Biochemist: The target is the GGDEF domain of the Escherichia coli diguanylate cyclase DgcZ: LNLYLMLLDIDRFKLVNDTYGHLIGDVVLRTLATYLASWTRDYETVYRYGGEEFIIIVKAANDEEACRAGVRICQLVDNHAITHSEGHINITVTAGVSRAFPEEPLDVVIGRADRAMYEGKQTGRNRCMFIDE

The starting antibody Fv is: VH: QVQLVQSGAEVKKPGSSVKVSCKASGGRFDLIFISWVRQAPGQGLEYLGEVDGYEGETNYNKKFKGRVTITADKSTSTAYMELSSLRSEDTAVYYCARSPDSVSSRYYPMKYWGQGTMVTVSS VL: DVVMTQSPLSLPVTLGQPASISCRSSQSHLRNYGYRFLNWFQQRPGQSPRRLIYKVSNRDSGVPDRFSGSGSGTDFTLKISRVEAEDVGVYYCMQYPQGEPTFGQGTKLEIK

Predicted complex (target, then binder):
Amino acid sequence: LNLYLMLLDIDRFKLVNDTYGHLIGDVVLRTLATYLASWTRDYETVYRYGGEEFIIIVKAANDEEACRAGVRICQLVDNHAITHSEGHINITVTAGVSRAFPEEPLDVVIGRADRAMYEGKQTGRNRCMFIDE
Amino acid sequence: QVQLVQSGAEVKKPGSSVKVSCKASGGRFDLIFISWVRQAPGQGLEYLGEVDGYEGETNYNKKFKGRVTITADKSTSTAYMELSSLRSEDTAVYYCARSPDSVSSRYYPMKYWGQGTMVTVSS
Amino acid sequence: DVVMTQSPLSLPVTLGQPASISCRSSQSHLRNYGYRFLNWFQQRPGQSPRRLIYKVSNRDSGVPDRFSGSGSGTDFTLKISRVEAEDVGVYYCMQYPQGEPTFGQGTKLEIK
């Protein structure tokens, strides 16, 4: 199996905070982290990377399988409302996937995933993109 | 309810510019995207671009080579589309359309449509 | 650019009979592993377009259940189970690929 890095960002999280306040925004972050952990395998680790960004380390046989995993995660987020004390919030994420090679520094791998994610945001959000270089 | 009201018909000369307005009511402007679509006589629909009501983020159809400028004014809940360097082939009905209200990035554009604005470009 | 191709372009139908409109994408997305938001719009004569279907198969509120959407990958279909006189108009598919919505060329539905 090959190693892949998936970088995820919550679409329009500032709008979530502006609409519902930061306390509910924090519920969104915590609930999403729990969902992501439950939707991944035991050997796939979910990391909170920044304010609304997450990293998932994925093992897959090839690029296409890794990308299908990323698409699946984006669809699961889209289809699972986040419950809070006063109702439900639907959110989406945009993901970038990059292959991680043993000799590469982590920041290079994250950089490729970030470029893929940026392209996804530019093409409509709520999707997963892959860059092989 | 949700309503999009566009500015009135315009007759323009080649080389000039036109600015069409789209006033949105019946929802939260900061939760929506407004898209612009045109339809030349007897032709199909053509996307021009879009703007969000929250921070004014835009996306444009590259075919128009920077001739289109789309803006949003949150204080008046109004979006604008400006098309410059007009040509006779720009004669069309220009529509605005908006997404549903949502805090997610959006689901699908163009749920609600304006009445259309006829722009005629002739000498 | 992704091209959306509709078939047929002209669709004469007898009242009460079914109608079917095909929409095909010129390519799967890009190295995108490809989540498409395929939509269907109806434009009655002299009117603004109206969204019928979003996310491939979801009817908007107020759209009769005789309209249904289906498909995956590059191939999508709009079906009308029993055509009524009010269904006359032009039908467009649209996808939201890579930041630019792209419309099909339209299918004109007429009562013969």

How does it sit?

Structural biologist: It has no reliable placement on the target. All structures and binding effects here are computed, not measured. Numbering runs sequentially along each chain.

Biochemist: What about heavy-chain S104N with light-chain R31N and F37H?

Structural biologist: The old residues have no dependable contacts. Predicted affinity rises, making this mutant the incumbent, the design we build on. Heavy-chain Asn104 rests against target Asn90 and hydrogen-bonds to its backbone, plausibly anchoring CDR-H3. Light-chain Asn31 finds no lasting partner, and light-chain His37 grazes target Asp78.

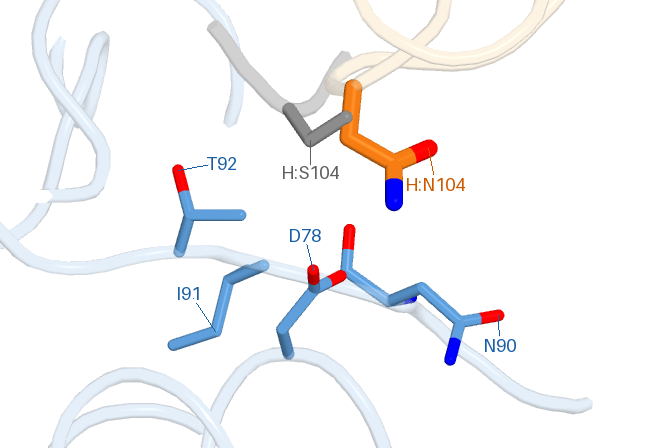
Heavy-chain S104N (old side chain gray, new orange) with target Asp78, Asn90 and Thr92 (blue). Only one of the repeated predictions is pictured each time, with dashes for its possible hydrogen bonds; the text counts only contacts that most of the models share.

Biochemist: And heavy-chain L31T, D52Q and Y54L?

Structural biologist: Heavy-chain Leu31 lies against target Leu15 and Thr19, and heavy-chain Asp52 forms a salt bridge with target Arg12. Heavy-chain Tyr54 covers target Leu15 and hydrogen-bonds to Lys14 and Asp18. Predicted binding is far weaker, with no reliable placement. Losing both charge pairing and nonpolar surface is the likely cause.

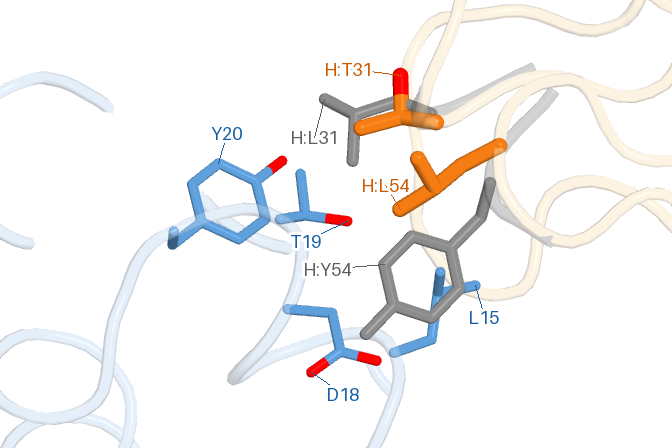
Heavy-chain Y54L and L31T, superposed, with target Leu15, Asp18 and Thr19.

Biochemist: What do light-chain N32Y and P97A do?

Structural biologist: Neither old residue touches the target consistently. Predicted affinity falls sharply and the placement becomes uncertain, which the contacts don't explain.

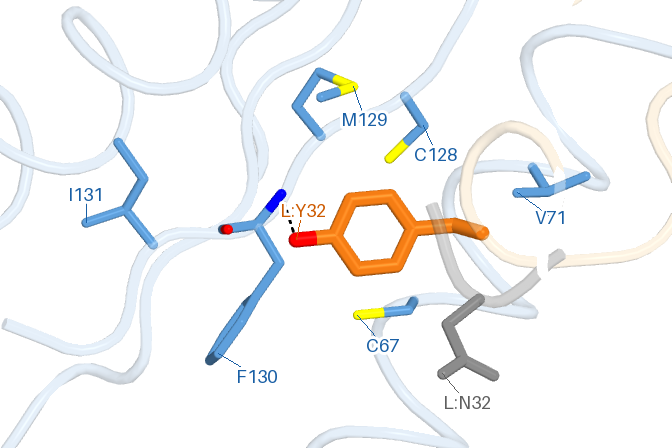
Light-chain N32Y, superposed, with target Cys67, Val71 and Met129.

Biochemist: Heavy-chain Y54W and V103W, with light-chain Y33L?

Structural biologist: Heavy-chain Tyr54 bonds to target Lys14 and Asp18, heavy-chain Val103 meets target Leu15 and Val16, and light-chain Tyr33 meets target Cys67 and Val71. Predicted binding is much weaker. No clear arrangement emerges; perhaps the tryptophans crowd the helix around target Leu15.

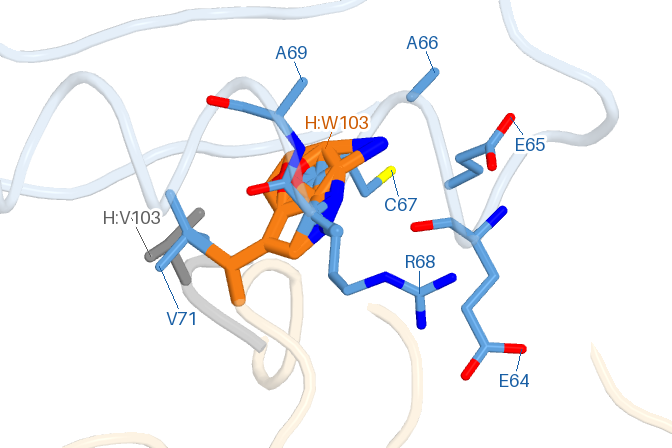
Heavy-chain V103W, superposed, with target Glu64, Cys67 and Arg68.

Biochemist: How about heavy-chain D52E with light-chain N31L and Q98N?

Structural biologist: Heavy-chain Asp52 pairs with target Arg12, light-chain Asn31 is free, and light-chain Gln98 brushes target Arg127. Predicted affinity falls. The glutamate keeps the salt bridge, the leucine meets target Glu64, Cys67 and Arg68, and the new asparagine bonds to target Arg127. Light-chain Tyr33 loses target Val71, but the contacts offer no clear explanation.

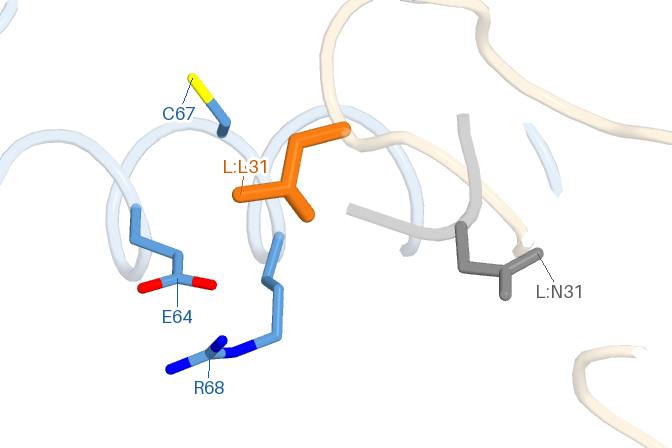
Light-chain N31L, superposed, with target Glu64, Cys67 and Arg68.

Biochemist: Heavy-chain F33T with light-chain Y35S?

Structural biologist: Heavy-chain Phe33 leans on target Arg12; light-chain Tyr35 lies against target Gln75 and Asp78 and bonds to Asn79. Predicted affinity holds about steady, so the incumbent stays. The threonine has no regular partner, while the serine hydrogen-bonds to target Asp78. Either these rings contribute little or new contacts compensate.

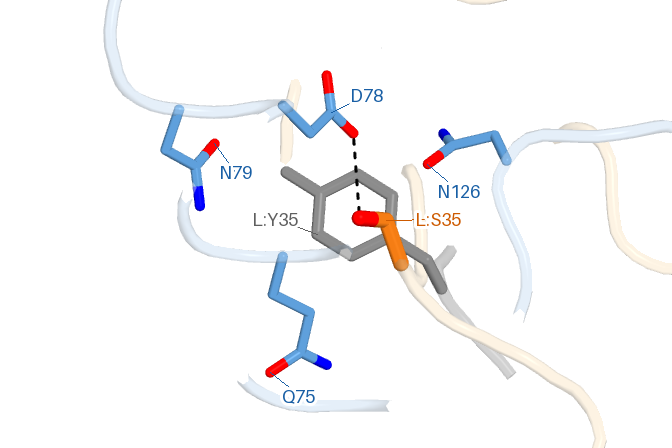
Light-chain Y35S with target Gln75, Asp78 and Asn79.

Biochemist: And heavy-chain D52V with light-chain N32I and Y35E?

Structural biologist: The aspartate pairs with target Arg12, the asparagine is free, and the tyrosine contacts target Gln75, Asp78 and Asn79. Predicted affinity falls steeply, leaving no trustworthy placement. Valine cannot form the salt bridge, and glutamate may repel target Asp78.

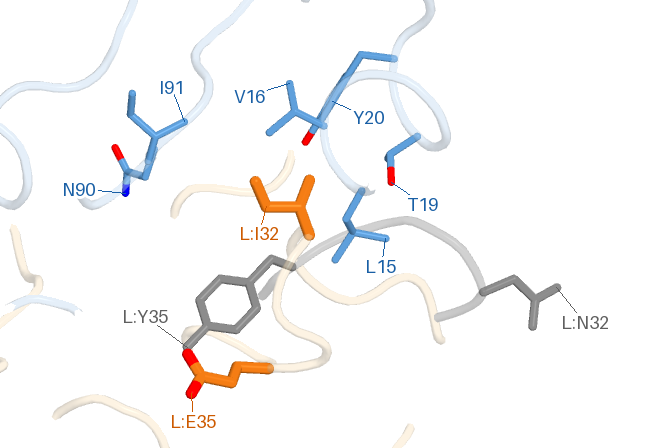
Light-chain N32I and Y35E, superposed, with target Leu15, Tyr20 and Asn90.

Biochemist: What of heavy-chain R28N and N104W with light-chain K55H?

Structural biologist: Heavy-chain Arg28 grazes target Thr19, heavy-chain Asn104 bonds to target Asn90's backbone, and light-chain Lys55 bonds to target Asn79. This mutant has far weaker predicted binding and no settled position. Replacing a small hydrogen-bonding amide with bulky tryptophan is a plausible cause, though it isn't isolated.

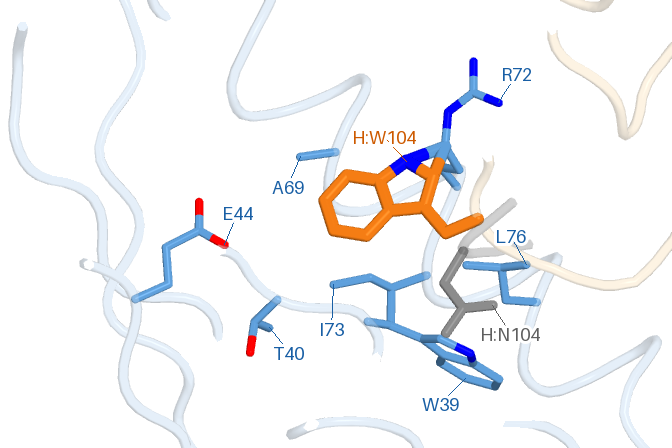
Heavy-chain N104W, superposed, with target Trp39, Arg72 and Leu76.

Biochemist: Heavy-chain D30I and Y107S, with light-chain P97A?

Structural biologist: Heavy-chain Asp30 skims target Leu15. Heavy-chain Tyr107 contacts target Thr92 and Asn126 and bonds to Gly124's backbone; light-chain Pro97 is free. Predicted binding is stronger, and all three carry forward. The isoleucine settles onto target Leu15, probably a better nonpolar match than aspartate. The serine and alanine make only glancing contacts, while heavy-chain Asn104 gains a hydrogen bond to target Thr92.

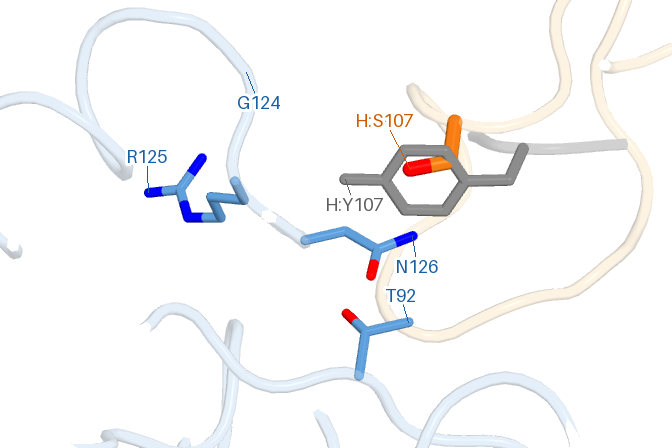
Heavy-chain Y107S with target Thr92, Gly124 and Asn126.

Biochemist: What happens with heavy-chain R28I and D52E plus light-chain Y33N?

Structural biologist: The arginine brushes target Thr19, the aspartate pairs with target Arg12, and the tyrosine covers target Cys67 and Val71. Predicted affinity probably falls, so the incumbent stands. The salt bridge survives and light-chain Asn33 meets target Arg127, but the antibody shifts and heavy-chain Asn104 trades its bond to target Thr92 for one to Asp78, possibly a poor exchange.

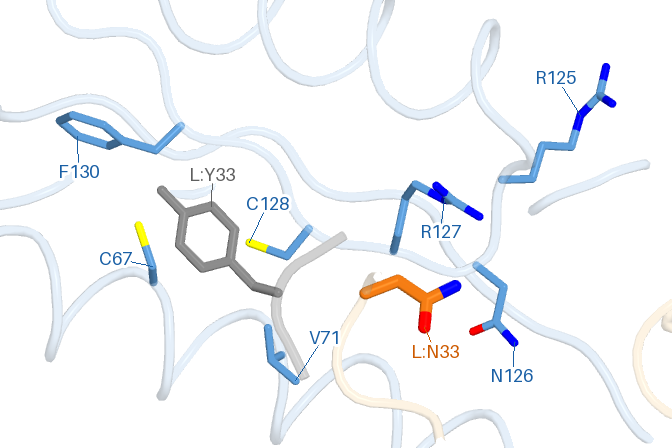
Light-chain Y33N with target Cys67, Val71 and Arg127.

Biochemist: Light-chain Y33A and G99L?

Structural biologist: The tyrosine sits on target Cys67 and Val71; the glycine has no stable contact. Predicted affinity rises, giving a new incumbent. The alanine only skims target Arg127 and Cys128, while the leucine reaches target Thr123. That added packing may help, and the tyrosine ring appears dispensable.

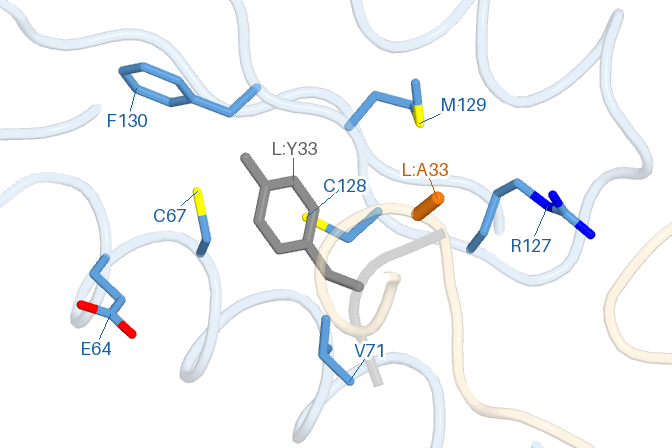
Light-chain Y33A with target Cys67, Val71 and Arg127.

Biochemist: And heavy-chain L31Q with light-chain A97Q?

Structural biologist: The leucine rests on target Leu15 and Thr19, and the alanine's backbone now bonds to target Arg127. Predicted binding is weaker. That backbone bond persists, but heavy-chain Gln31 only brushes target Leu15, Thr19 and Tyr20, suggesting this patch prefers a nonpolar partner.

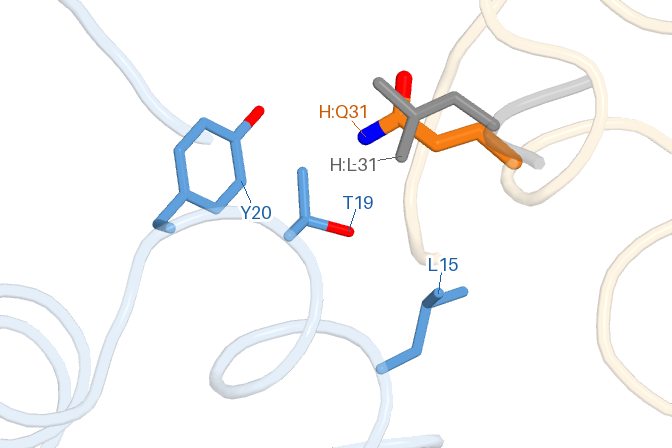
Heavy-chain L31Q with target Leu15, Thr19 and Tyr20.

Biochemist: Heavy-chain P100E with light-chain N31Y and K55Y?

Structural biologist: The proline is free, the asparagine grazes target Val71, and the lysine now forms a salt bridge with target Asp78. Stronger predicted binding makes this the incumbent. Light-chain Tyr31 meets target Cys67, and light-chain Tyr55 hydrogen-bonds to target Asp78, which gains a salt bridge with light-chain Arg36. The glutamate has no lasting contact, so the benefit may come from the tyrosines.

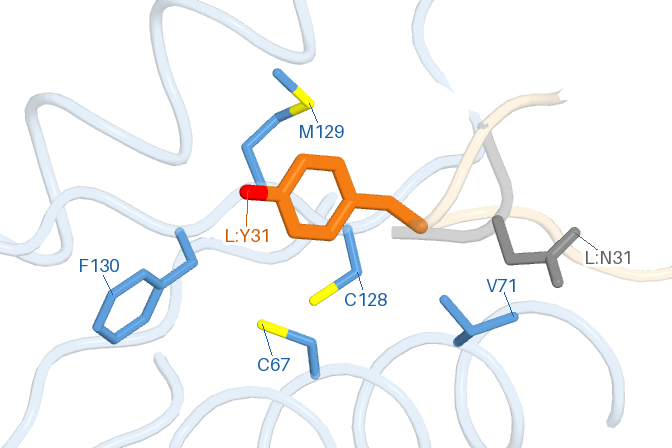
Light-chain N31Y with target Cys67, Val71 and Met129.

Biochemist: How about light-chain N32Y and H37F?

Structural biologist: Both old residues lightly touch target Asn126, and the asparagine also skims target Val71. Predicted affinity rises greatly, and both are kept. The restored phenylalanine lies against target Asn126 and Arg127, whereas the tyrosine only brushes target Val71 and Arg127 through Met129. The phenylalanine's closer fit may explain the gain. Context probably matters too, since each residue also appears in an earlier design with no reliable placement.

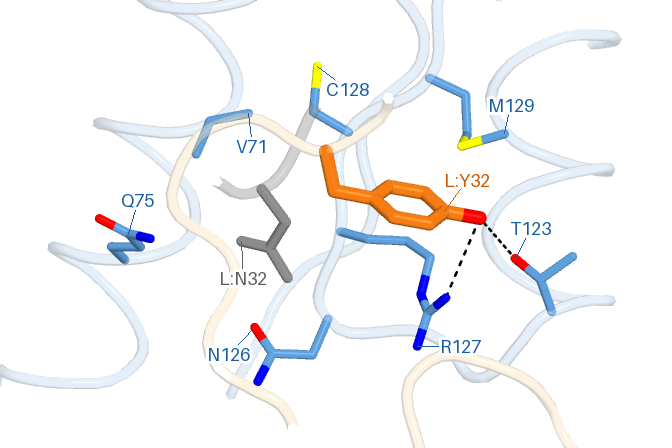
Light-chain N32Y with target Val71, Arg127 and Met129.

Biochemist: Light-chain Y32T and A33N?

Structural biologist: The tyrosine has those glancing contacts, and the alanine grazes target Arg68. Predicted binding is essentially unchanged, so neither is kept. The threonine bonds to target Cys128's backbone and meets Met129; the asparagine meets target Cys67. Packing lost at target Asn126 and Gln122 may offset these gains.

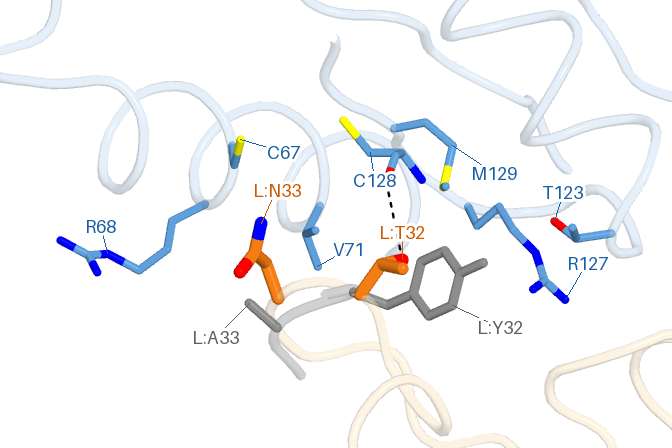
Light-chain Y32T and A33N with target Cys67, Cys128 and Met129.

Biochemist: Which design comes out best?

Structural biologist: The incumbent, with far stronger predicted binding than the start: VH: QVQLVQSGAEVKKPGSSVKVSCKASGGRFILIFISWVRQAPGQGLEYLGEVDGYEGETNYNKKFKGRVTITADKSTSTAYMELSSLRSEDTAVYYCARSEDSVNSRSYPMKYWGQGTMVTVSS VL: DVVMTQSPLSLPVTLGQPASISCRSSQSHLYYAGYRFLNWFQQRPGQSPRRLIYYVSNRDSGVPDRFSGSGSGTDFTLKISRVEAEDVGVYYCMQYAQLEPTFGQGTKLEIK

It carries heavy-chain D30I, P100E, S104N and Y107S, and light-chain R31Y, N32Y, Y33A, K55Y, P97A and G99L.

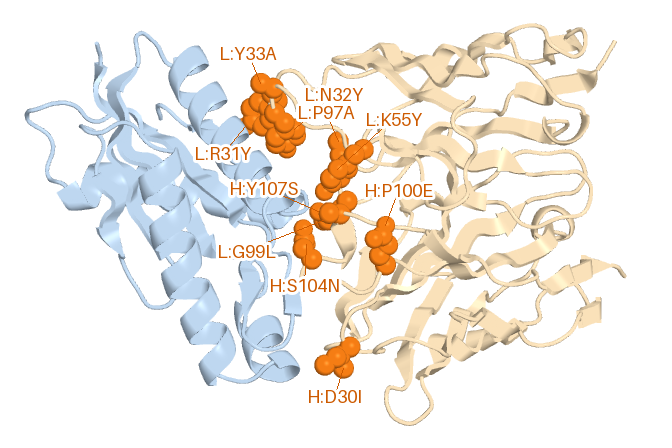
The final complex, target pale blue and binder pale orange, with changed side chains as orange spheres.

Biochemist: So what does this target want?

Structural biologist: The changes come in groups, so individual roles are inferred. On the heavy-chain side, the predictions favor nonpolar Ile30, Leu31 and Val103 around the target's Leu15 helix. They also favor heavy-chain Tyr54 bonding to target Lys14 and Asp18, heavy-chain Asp52 pairing with target Arg12, and small, polar heavy-chain Asn104 and Ser107 bonding to target Thr92 and Asn126.

Target Asp78 takes hydrogen bonds from heavy-chain Tyr108 and light-chain Tyr55. Along target Gln122 to Met129, the favored partners are aromatic or nonpolar light-chain Tyr31, Phe37 and Leu99, plus the backbone of light-chain Ala97.

The predictions argue against polar residues at heavy-chain 31, neutralizing or probably even lengthening heavy-chain Asp52, replacing heavy-chain Tyr54, and tryptophan at heavy-chain 103 or 104.